# Minibinder substitutions against a Priestia LAGLIDADG homing endonuclease

The target is a LAGLIDADG homing endonuclease from Priestia, possibly a single domain of it.

Target sequence: MELLNGVTGFYIDLKDKPPATSLKQFKIHSYEAARTYNGELLECNDTDVHSNFLFSVLRISNKEVYVLLNKHYPFVAFASSVHEERITFVNDKELSFFFSAFYTILGAESLNEKLMYTRKKGSVLINNDNQLNSAELAQIAYWKPITLGEVLYNYWD

Starting binder: MTEVERELERLIRRYLRRRKAYEEGKARGDEEAQRDFEAAERRLNRFLERNGISPEAVFGELARQ

A model of the two together, with the target as the first chain:
Amino acid sequence: MELLNGVTGFYIDLKDKPPATSLKQFKIHSYEAARTYNGELLECNDTDVHSNFLFSVLRISNKEVYVLLNKHYPFVAFASSVHEERITFVNDKELSFFFSAFYTILGAESLNEKLMYTRKKGSVLINNDNQLNSAELAQIAYWKPITLGEVLYNYWD
Amino acid sequence: MTEVERELERLIRRYLRRRKAYEEGKARGDEEAQRDFEAAERRLNRFLERNGISPEAVFGELARQ
């Protein structure tokens, strides 16, 4: 999968910023998903830390799933746990079917694919297909993510 | 207590917890514990730099604990 310019939440020029994803719409869709599968929406927020994603927590059939939406691209992923140092990505067939009407669904296998890069002075050269800008490359050089998922859903400040 | 001081305390607790896990897992080559510790160190370091607090002073103090 290709890492698009600005997907990490860092960019050089405002003109390169992709359209922002809507917390309001995401909350509506999360509510609708919960109702469709007779579950509950436990939480839906923008994080109050420097992150590049929105999240909601759904409980369906006594199972809690995090739904993660990138702030800058309509990329949705599912997780069983979310922490600043680690997100555990999962696949969810029903939620994928529901959210695919509105978003691009990223699978756990793709998100766990290794990020391949060579260090350079204060930056990196990314071997994976990418359009990452120099601000994003500098963040990667500092934070040293190891998977595509850690780039697409991050807490970098 | 300020928000900066609260967050610094939180980050130091995380750093120390991950350091302990790393030291306990080192003999068996626990790569996950090592990675988590290094990530906690990077997070604390970035916070110190952004807030004008000396990383050398803080990490030096923590090394004595």
């Amino acid at each position: 999968m290709e890492l698009l310019n600005g997907v990490t939440g860092f960019y050089i020029d405002l003109k390169d910023k992709p359209p922002a994803t809507s917390l309001k719409q995401f909350k509506i869709h999360s509510y609708e998903a919960a109702r469709t599968y007779n579950g509950e929406l436990l939480e839906c927020n923008d994080t109050d830390v420097h992150s590049n994603f929105l999240f909601s927590v759904l409980r369906i059939s006594n199972k809690e799933v995090y739904v993660l939406l990138n702030k800058h691209y309509p990329f949705v992923a599912f997780a069983s746990s979310v922490h600043e140092e680690r997100i555990t990505f999962v696949n969810d067939k029903e939620l994928s079917f529901f959210f695919s009407a509105f978003y691009t669904i990223l699978g756990a296998e793709s998100l766990n694919e290794k990020l391949m890069y060579t260090r350079k002075k204060g930056s990196v050269l990314i071997n994976n297909d990418n359009q990452l800008n120099s601000a994003e490359l500098a963040q990667i050089a500092y934070w040293k993510p190891i998977t595509l998922g850690e780039v697409l859903y991050n807490y970098w400040d | 207590m300020t928000e900066v001081e609260r967050e610094l305390e939180r980050l130091i607790r995380r750093y120390l917890r991950r350091r302990k896990a790393y030291e306990e897992g080192k003999a068996r080559g626990d790569e996950e514990a090592q990675r988590d510790f290094e990530a906690a160190e990077r997070r604390l370091n970035r916070f110190l730099e952004r807030n004008g607090i000396s990383p050398e002073a803080v990490f030096g103090e923590l090394a004595r604990q």

All structures and binding outcomes here are computational predictions, and none has been measured.

## Helix 2 and the target's aromatic patch

Round 1 makes R46D in helix 2 of the binder. R46 packs against the target's Y142, W143 and D157, with hydrogen bonds involving the backbone to Y142 and D157. The variant is predicted to bind much worse than its parent, the best design so far. It has no reliable pose. Aspartate is probably too short to cover the rings, and it brings negative charge toward D157.

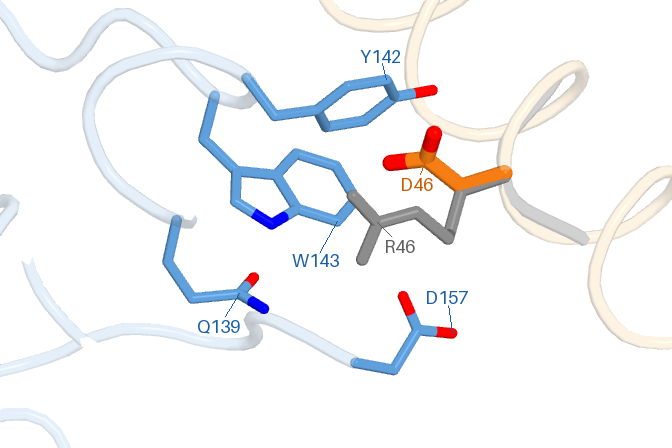
R46D laid onto the parent's pose near target Q139, Y142, W143 and D157, with the old side chain gray, the new one orange and target residues blue. Only one of the repeated predictions is pictured each time, with dashes for its possible hydrogen bonds; a bond that most other predictions lack is treated as absent in the text.

Round 2 combines E32K and R46A. E32 packs on the target's R86 and forms a salt bridge with it, while R46 lies against Y142, W143 and D157. Predicted affinity decreases sharply, and the binder's placement becomes uncertain. Lysine could repel R86 and alanine removes most of the packing surface at position 46, so either may be responsible.

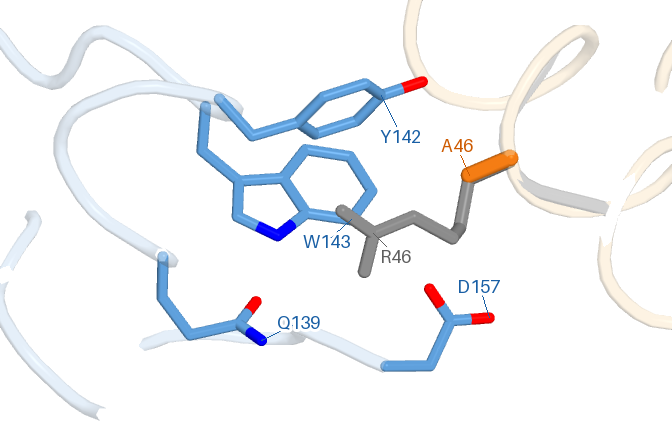
R46A overlaid on the parent's pose, with target Q139, Y142, W143 and D157.

Round 3 pairs R14F in helix 1 with R35P in helix 2. R14 makes a salt bridge to target E84, and R35 packs on I146 near the like-charged R86. The pair is computed to be highly unfavorable, leaving no dependable model of the complex. Phenylalanine cannot form a salt bridge, and proline, which lacks a backbone NH, may disrupt the helix.

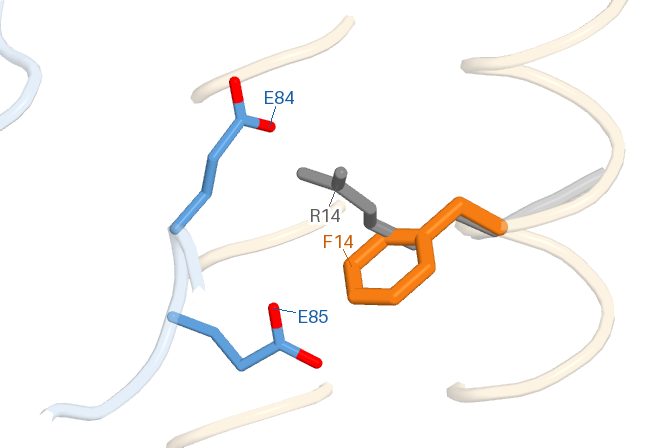
R14F superimposed on the parent's pose beside target E84 and E85.

Round 4 introduces R18A and R43E. R18, in helix 1, forms a salt bridge with target E85. R43, in helix 2, rests on W143 and Y155 and hydrogen-bonds to the Y155 backbone. Predicted binding is far weaker, with no trustworthy pose. Together the substitutions remove two positive charges and add a negative one opposite an acidic surface, a plausible source of trouble.

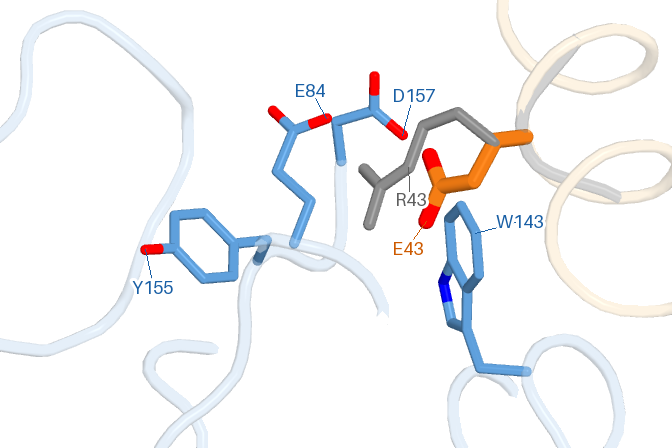
R43E placed on the parent's pose among target E84, W143, Y155 and D157.

Round 5 tests R43I alone, replacing the arginine that touches W143 and Y155. The variant is inferior by the score. I43 packs on target E84 and E85 instead, binder E7 comes near the like-charged E84, and R46 loses its hydrogen bonds to Y142 and D157 along with its packing on D157. This suggests that the reach and hydrogen bonding of R43 help seat the neighboring turn of the helix.

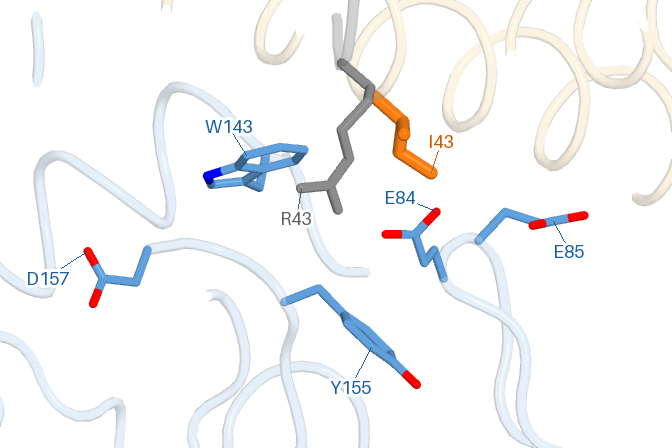
R43I with target E84, E85, W143, Y155 and D157.

Round 6 makes R35K and R42M. R35 touches target I146. R42 packs along Y142, W143 and the like-charged K144, with backbone-mediated hydrogen bonds to Y142 and W143. Predicted affinity drops steeply, and no clear binding mode emerges. Methionine cannot donate arginine's side-chain hydrogen bonds, but the effect cannot be separated from that of the shorter lysine at position 35.

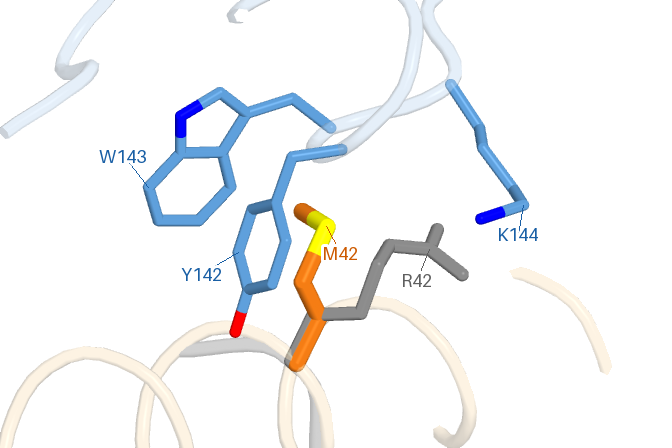
R42M overlaid on the parent's pose next to target Y142, W143 and K144.

Round 7 couples R18N with R43E, replacing the arginines that meet target E85 and the W143/Y155 pair. This variant is predicted to bind far worse and cannot be placed with confidence. The resemblance to round 4 casts suspicion on the shared E43, although both variants also give up R18.

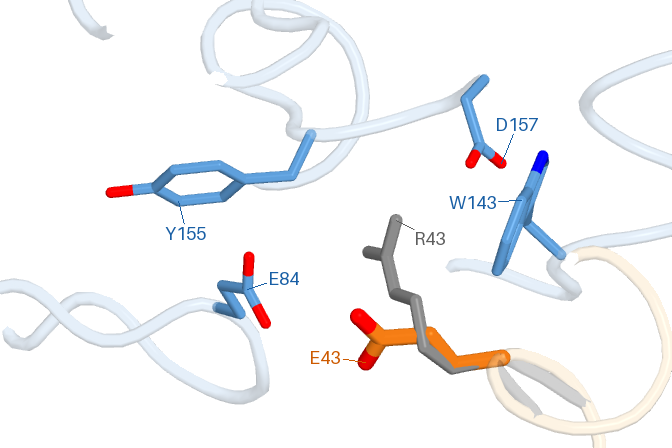
R43E on the parent's pose, shown with target E84, W143, Y155 and D157.

Round 8 tries R46Q at the contact with target Y142, W143 and D157. The substitution is computed to be strongly unfavorable, and the pose is unreliable. Glutamine can donate hydrogen bonds and carries no negative charge, so repulsion alone cannot explain the losses at this position. Arginine's length and positive charge probably matter.

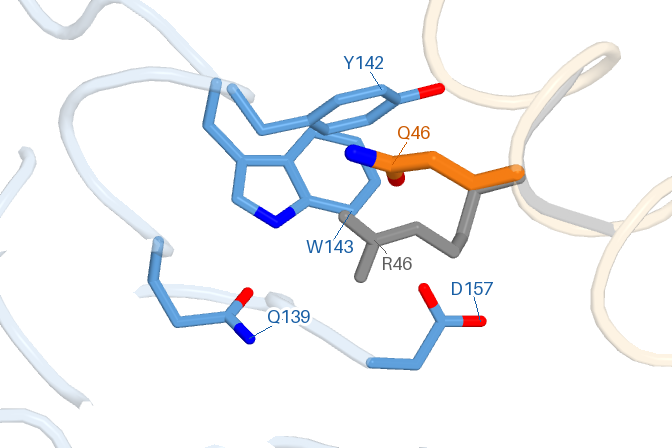
R46Q superimposed on the parent's pose near target Q139, Y142, W143 and D157.

Round 9 brings together R42L and N45H. R42 spans target Y142 through K144, and N45 hydrogen-bonds to Y142. Predicted binding is much weaker, without a convincing pose. Leucine has no side-chain donor, and histidine may not reproduce asparagine's bonding geometry. Their separate contributions are unknown.

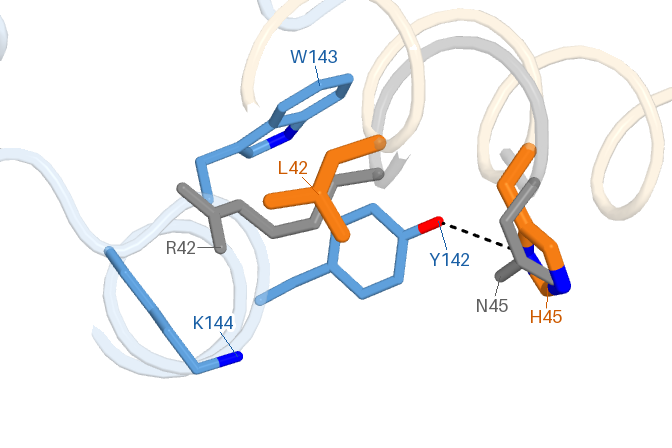
R42L and N45H beside target Y142, W143 and K144.

Round 10 makes E32H and R43M. E32 pairs with target R86, and R43 contacts W143 and Y155. Predicted affinity decreases, and the binding mode is uncertain. Like isoleucine, methionine offers hydrophobic surface but no donor for the Y155 backbone. That may account for the decline, though histidine could also contribute.

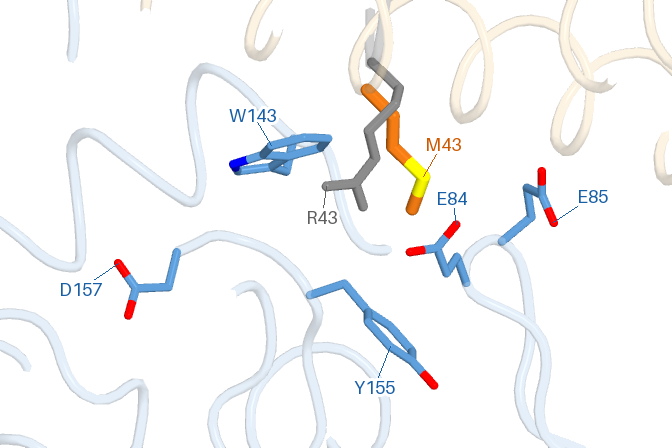
R43M with target E84, E85, W143, Y155 and D157.

## Helix 2 opposite target R86

Round 11 lengthens an acidic side chain with D36E. In the parent, D36 forms a salt bridge with target R86. The variant is predicted to bind worse. E36 makes no consistent target contact, E32 stops packing on R86, and R46 loses its hydrogen bond to the D157 backbone. With charge unchanged, the likely explanation is that the extra methylene puts the carboxylate out of position.

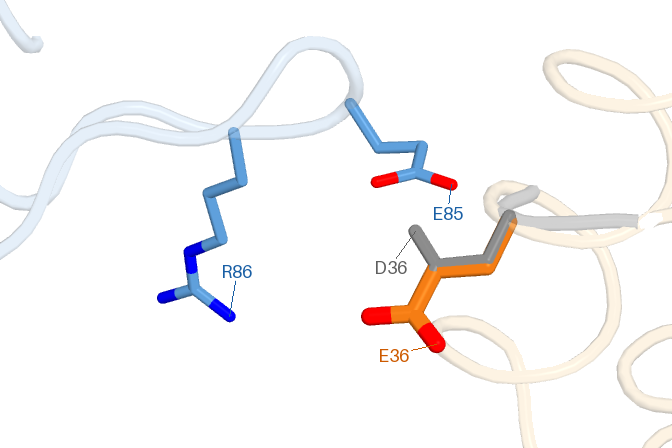
D36E near target E85 and R86.

Round 12 makes E32Q, neutralizing the other binder residue that forms a salt bridge with R86. The variant is superior by the score and becomes the parent. Q32 only grazes R86, and binder R35 no longer sits close to that positive charge. Relief of this repulsion may help, but the contacts do not clearly explain the gain.

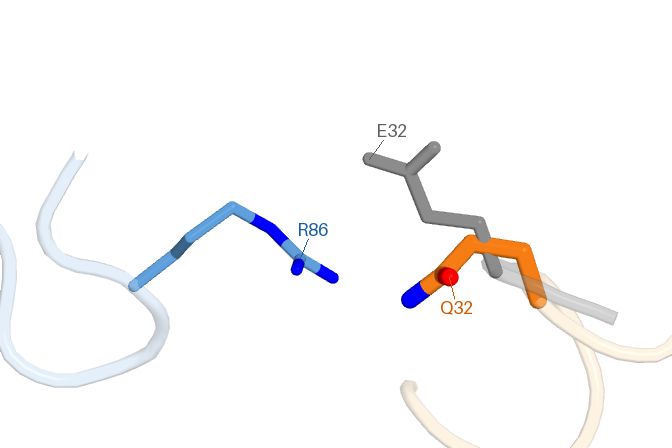
E32Q opposite target R86.

## Helix 2 from target W143 to D157

Round 13 tests R46M, again replacing the arginine against target Y142, W143 and D157. Predicted binding is far weaker, and no credible pose is found. Even a long, flexible hydrophobic residue does not stand in for R46. Taken with the aspartate, alanine and glutamine variants, this suggests that the site needs reach and the charged guanidinium group together.

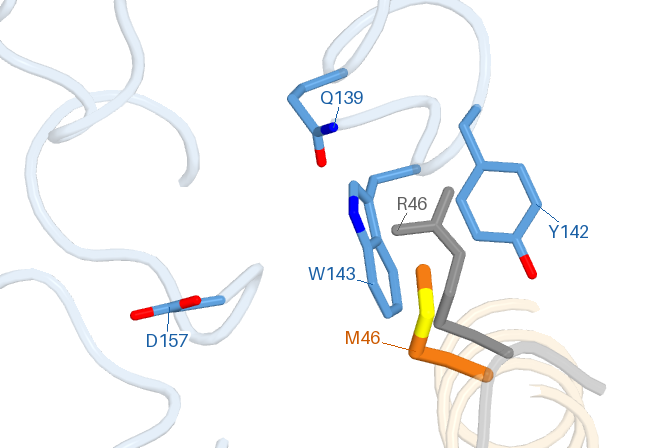
R46M with target Q139, Y142, W143 and D157.

Round 14 combines A39M and R50K. A39 has no persistent target contact, while R50 packs on D157 and hydrogen-bonds to its backbone. Predicted affinity increases, and both substitutions are carried forward. M39 now packs on target E85 and W143, and K50 keeps the hydrogen bond but not the packing. Binder R14 trades packing on E85 for a salt bridge, R18 packs on E85, and Q32 packs on R86. Methionine plausibly fills space that alanine leaves empty, although neither substitution is tested alone.

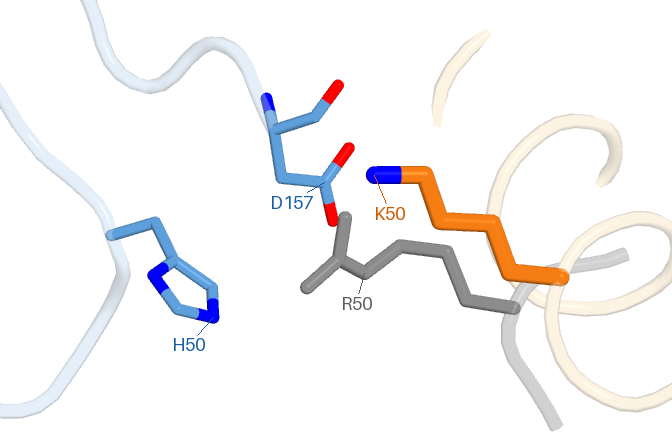
R50K beside target H50 and D157.

## The rim at target R86, I146 and D157

Round 15 restores glutamate with Q32E, where Q32 now packs on target R86. Predicted binding is essentially unchanged, so the parent keeps Q32. E32 packs on R86 too, without a salt bridge. Elsewhere, binder K50 gains a salt bridge to D157 as R46 loses one. In this background the charge at position 32 seems unimportant, so the advantage in round 12 may depend on context.

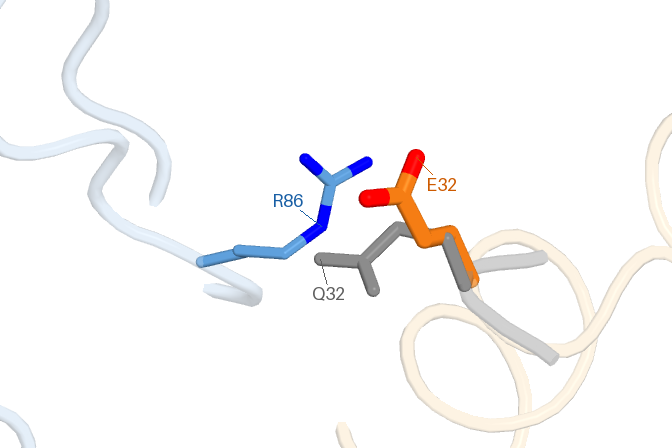
Q32E next to target R86.

Round 16 makes R10Y and R35K. R10, in helix 1, forms a salt bridge with target E84. R35 packs on I146 and, in this parent, forms a salt bridge with E150. The combination is computed to be very unfavorable. K35 keeps both contacts, whereas Y10 scarcely reaches E84. Binder R14, R17 and R18 make new contacts with E84, while R18 and D36 lose theirs with E85. This rearrangement points toward the loss of R10, but K35 also appears in round 6 and cannot be cleared.

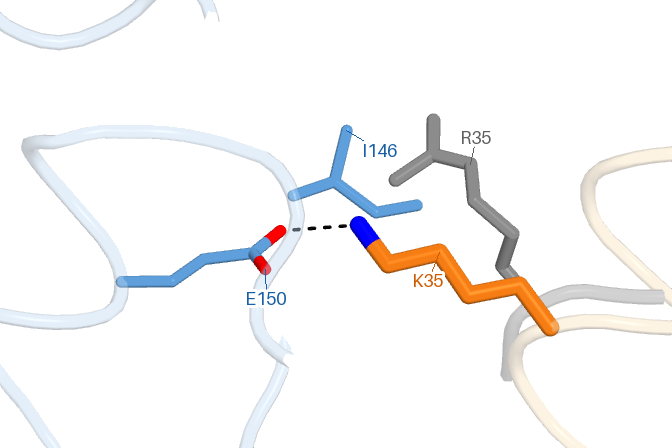
R35K with target I146 and E150.

Round 17 reverses a charge with K50D. K50 hydrogen-bonds to the backbone of target D157. The variant is predicted to bind worse, and K50 stays. D50 has no lasting target contact, and the binder's R46–D157 and R35–E150 salt bridges disappear. Unlike arginine or lysine, aspartate offers no side-chain donor and probably repels D157.

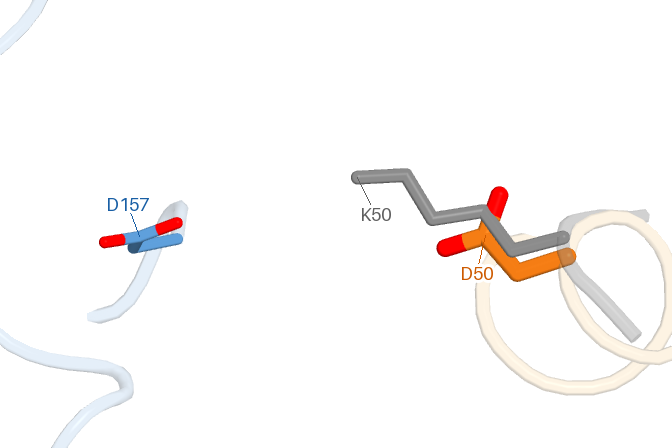
K50D near target D157.

## Helix 1 against target E85

Round 18 makes R18L. R18 both packs on target E85 and forms a salt bridge with it. Predicted binding is stronger, and the substitution is kept. L18 retains the packing, while binder A40 loses contact with E85 and D36 sits close to its like charge. These contacts do not readily explain the gain. Leucine may cover the glutamate's aliphatic stem well enough, with R14 still available to pair with the charge. The result also strengthens the suspicion that R43E drives the losses in rounds 4 and 7.

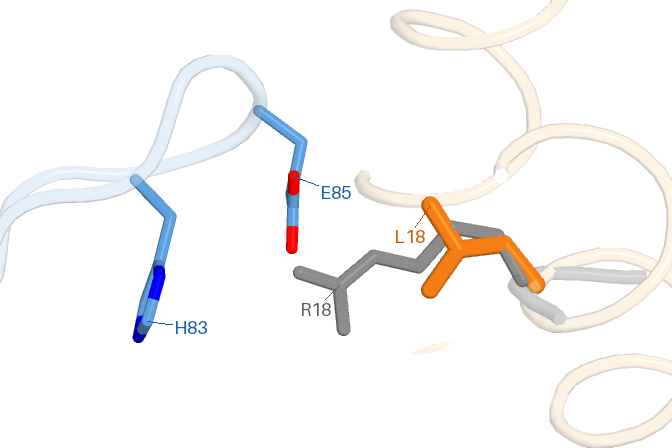
R18L beside target H83 and E85.

## The resulting complex

The best design overall carries R18L, E32Q, A39M and R50K. It is predicted to bind much better than the starting binder, and its modelled interface is confident.

Final sequence: MTEVERELERLIRRYLRLRKAYEEGKARGDEQAQRDFEMAERRLNRFLEKNGISPEAVFGELARQ

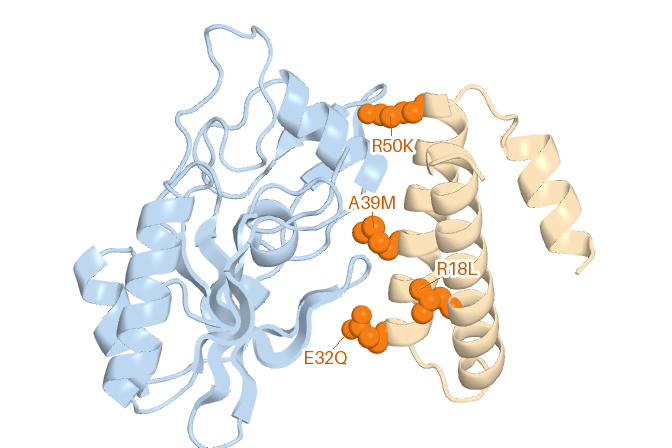
The whole final complex, with the target pale blue, the binder pale orange and side chains that differ from the start as orange spheres.

## What the target wants from a binder

The predictions favor a row of arginines on helix 2 against the target's Y142, W143, Y155 and D157, where long side chains can both pack and hydrogen-bond. The evidence is strongest for binder R46, which in the final model also bonds to Q139 and forms a salt bridge with D157. R43 comes next, covering W143 and Y155 and pairing with E84. R42 and N45 are worth keeping at Y142, and R35 at I146, though they are changed only in double substitutions.

Around the target's E84, E85 and R86, the predictions favor charge pairing alongside nonpolar packing. Binder R10 pairs with E84, R14 with E85 and the short D36 with R86. Leucine suits position 18, and methionine at 39, introduced together with K50, spans E85 and W143. Position 32 accepts glutamine or glutamate. Position 50 fares better with lysine than aspartate, although it has no steady contact in the final model.

The predictions argue against replacing R46 or R43, even with long hydrophobic residues, against acidic side chains facing D157, and against lengthening D36. Proline within helix 2 and aromatic replacements for R10 or R14 also look risky, though that evidence comes only from paired substitutions.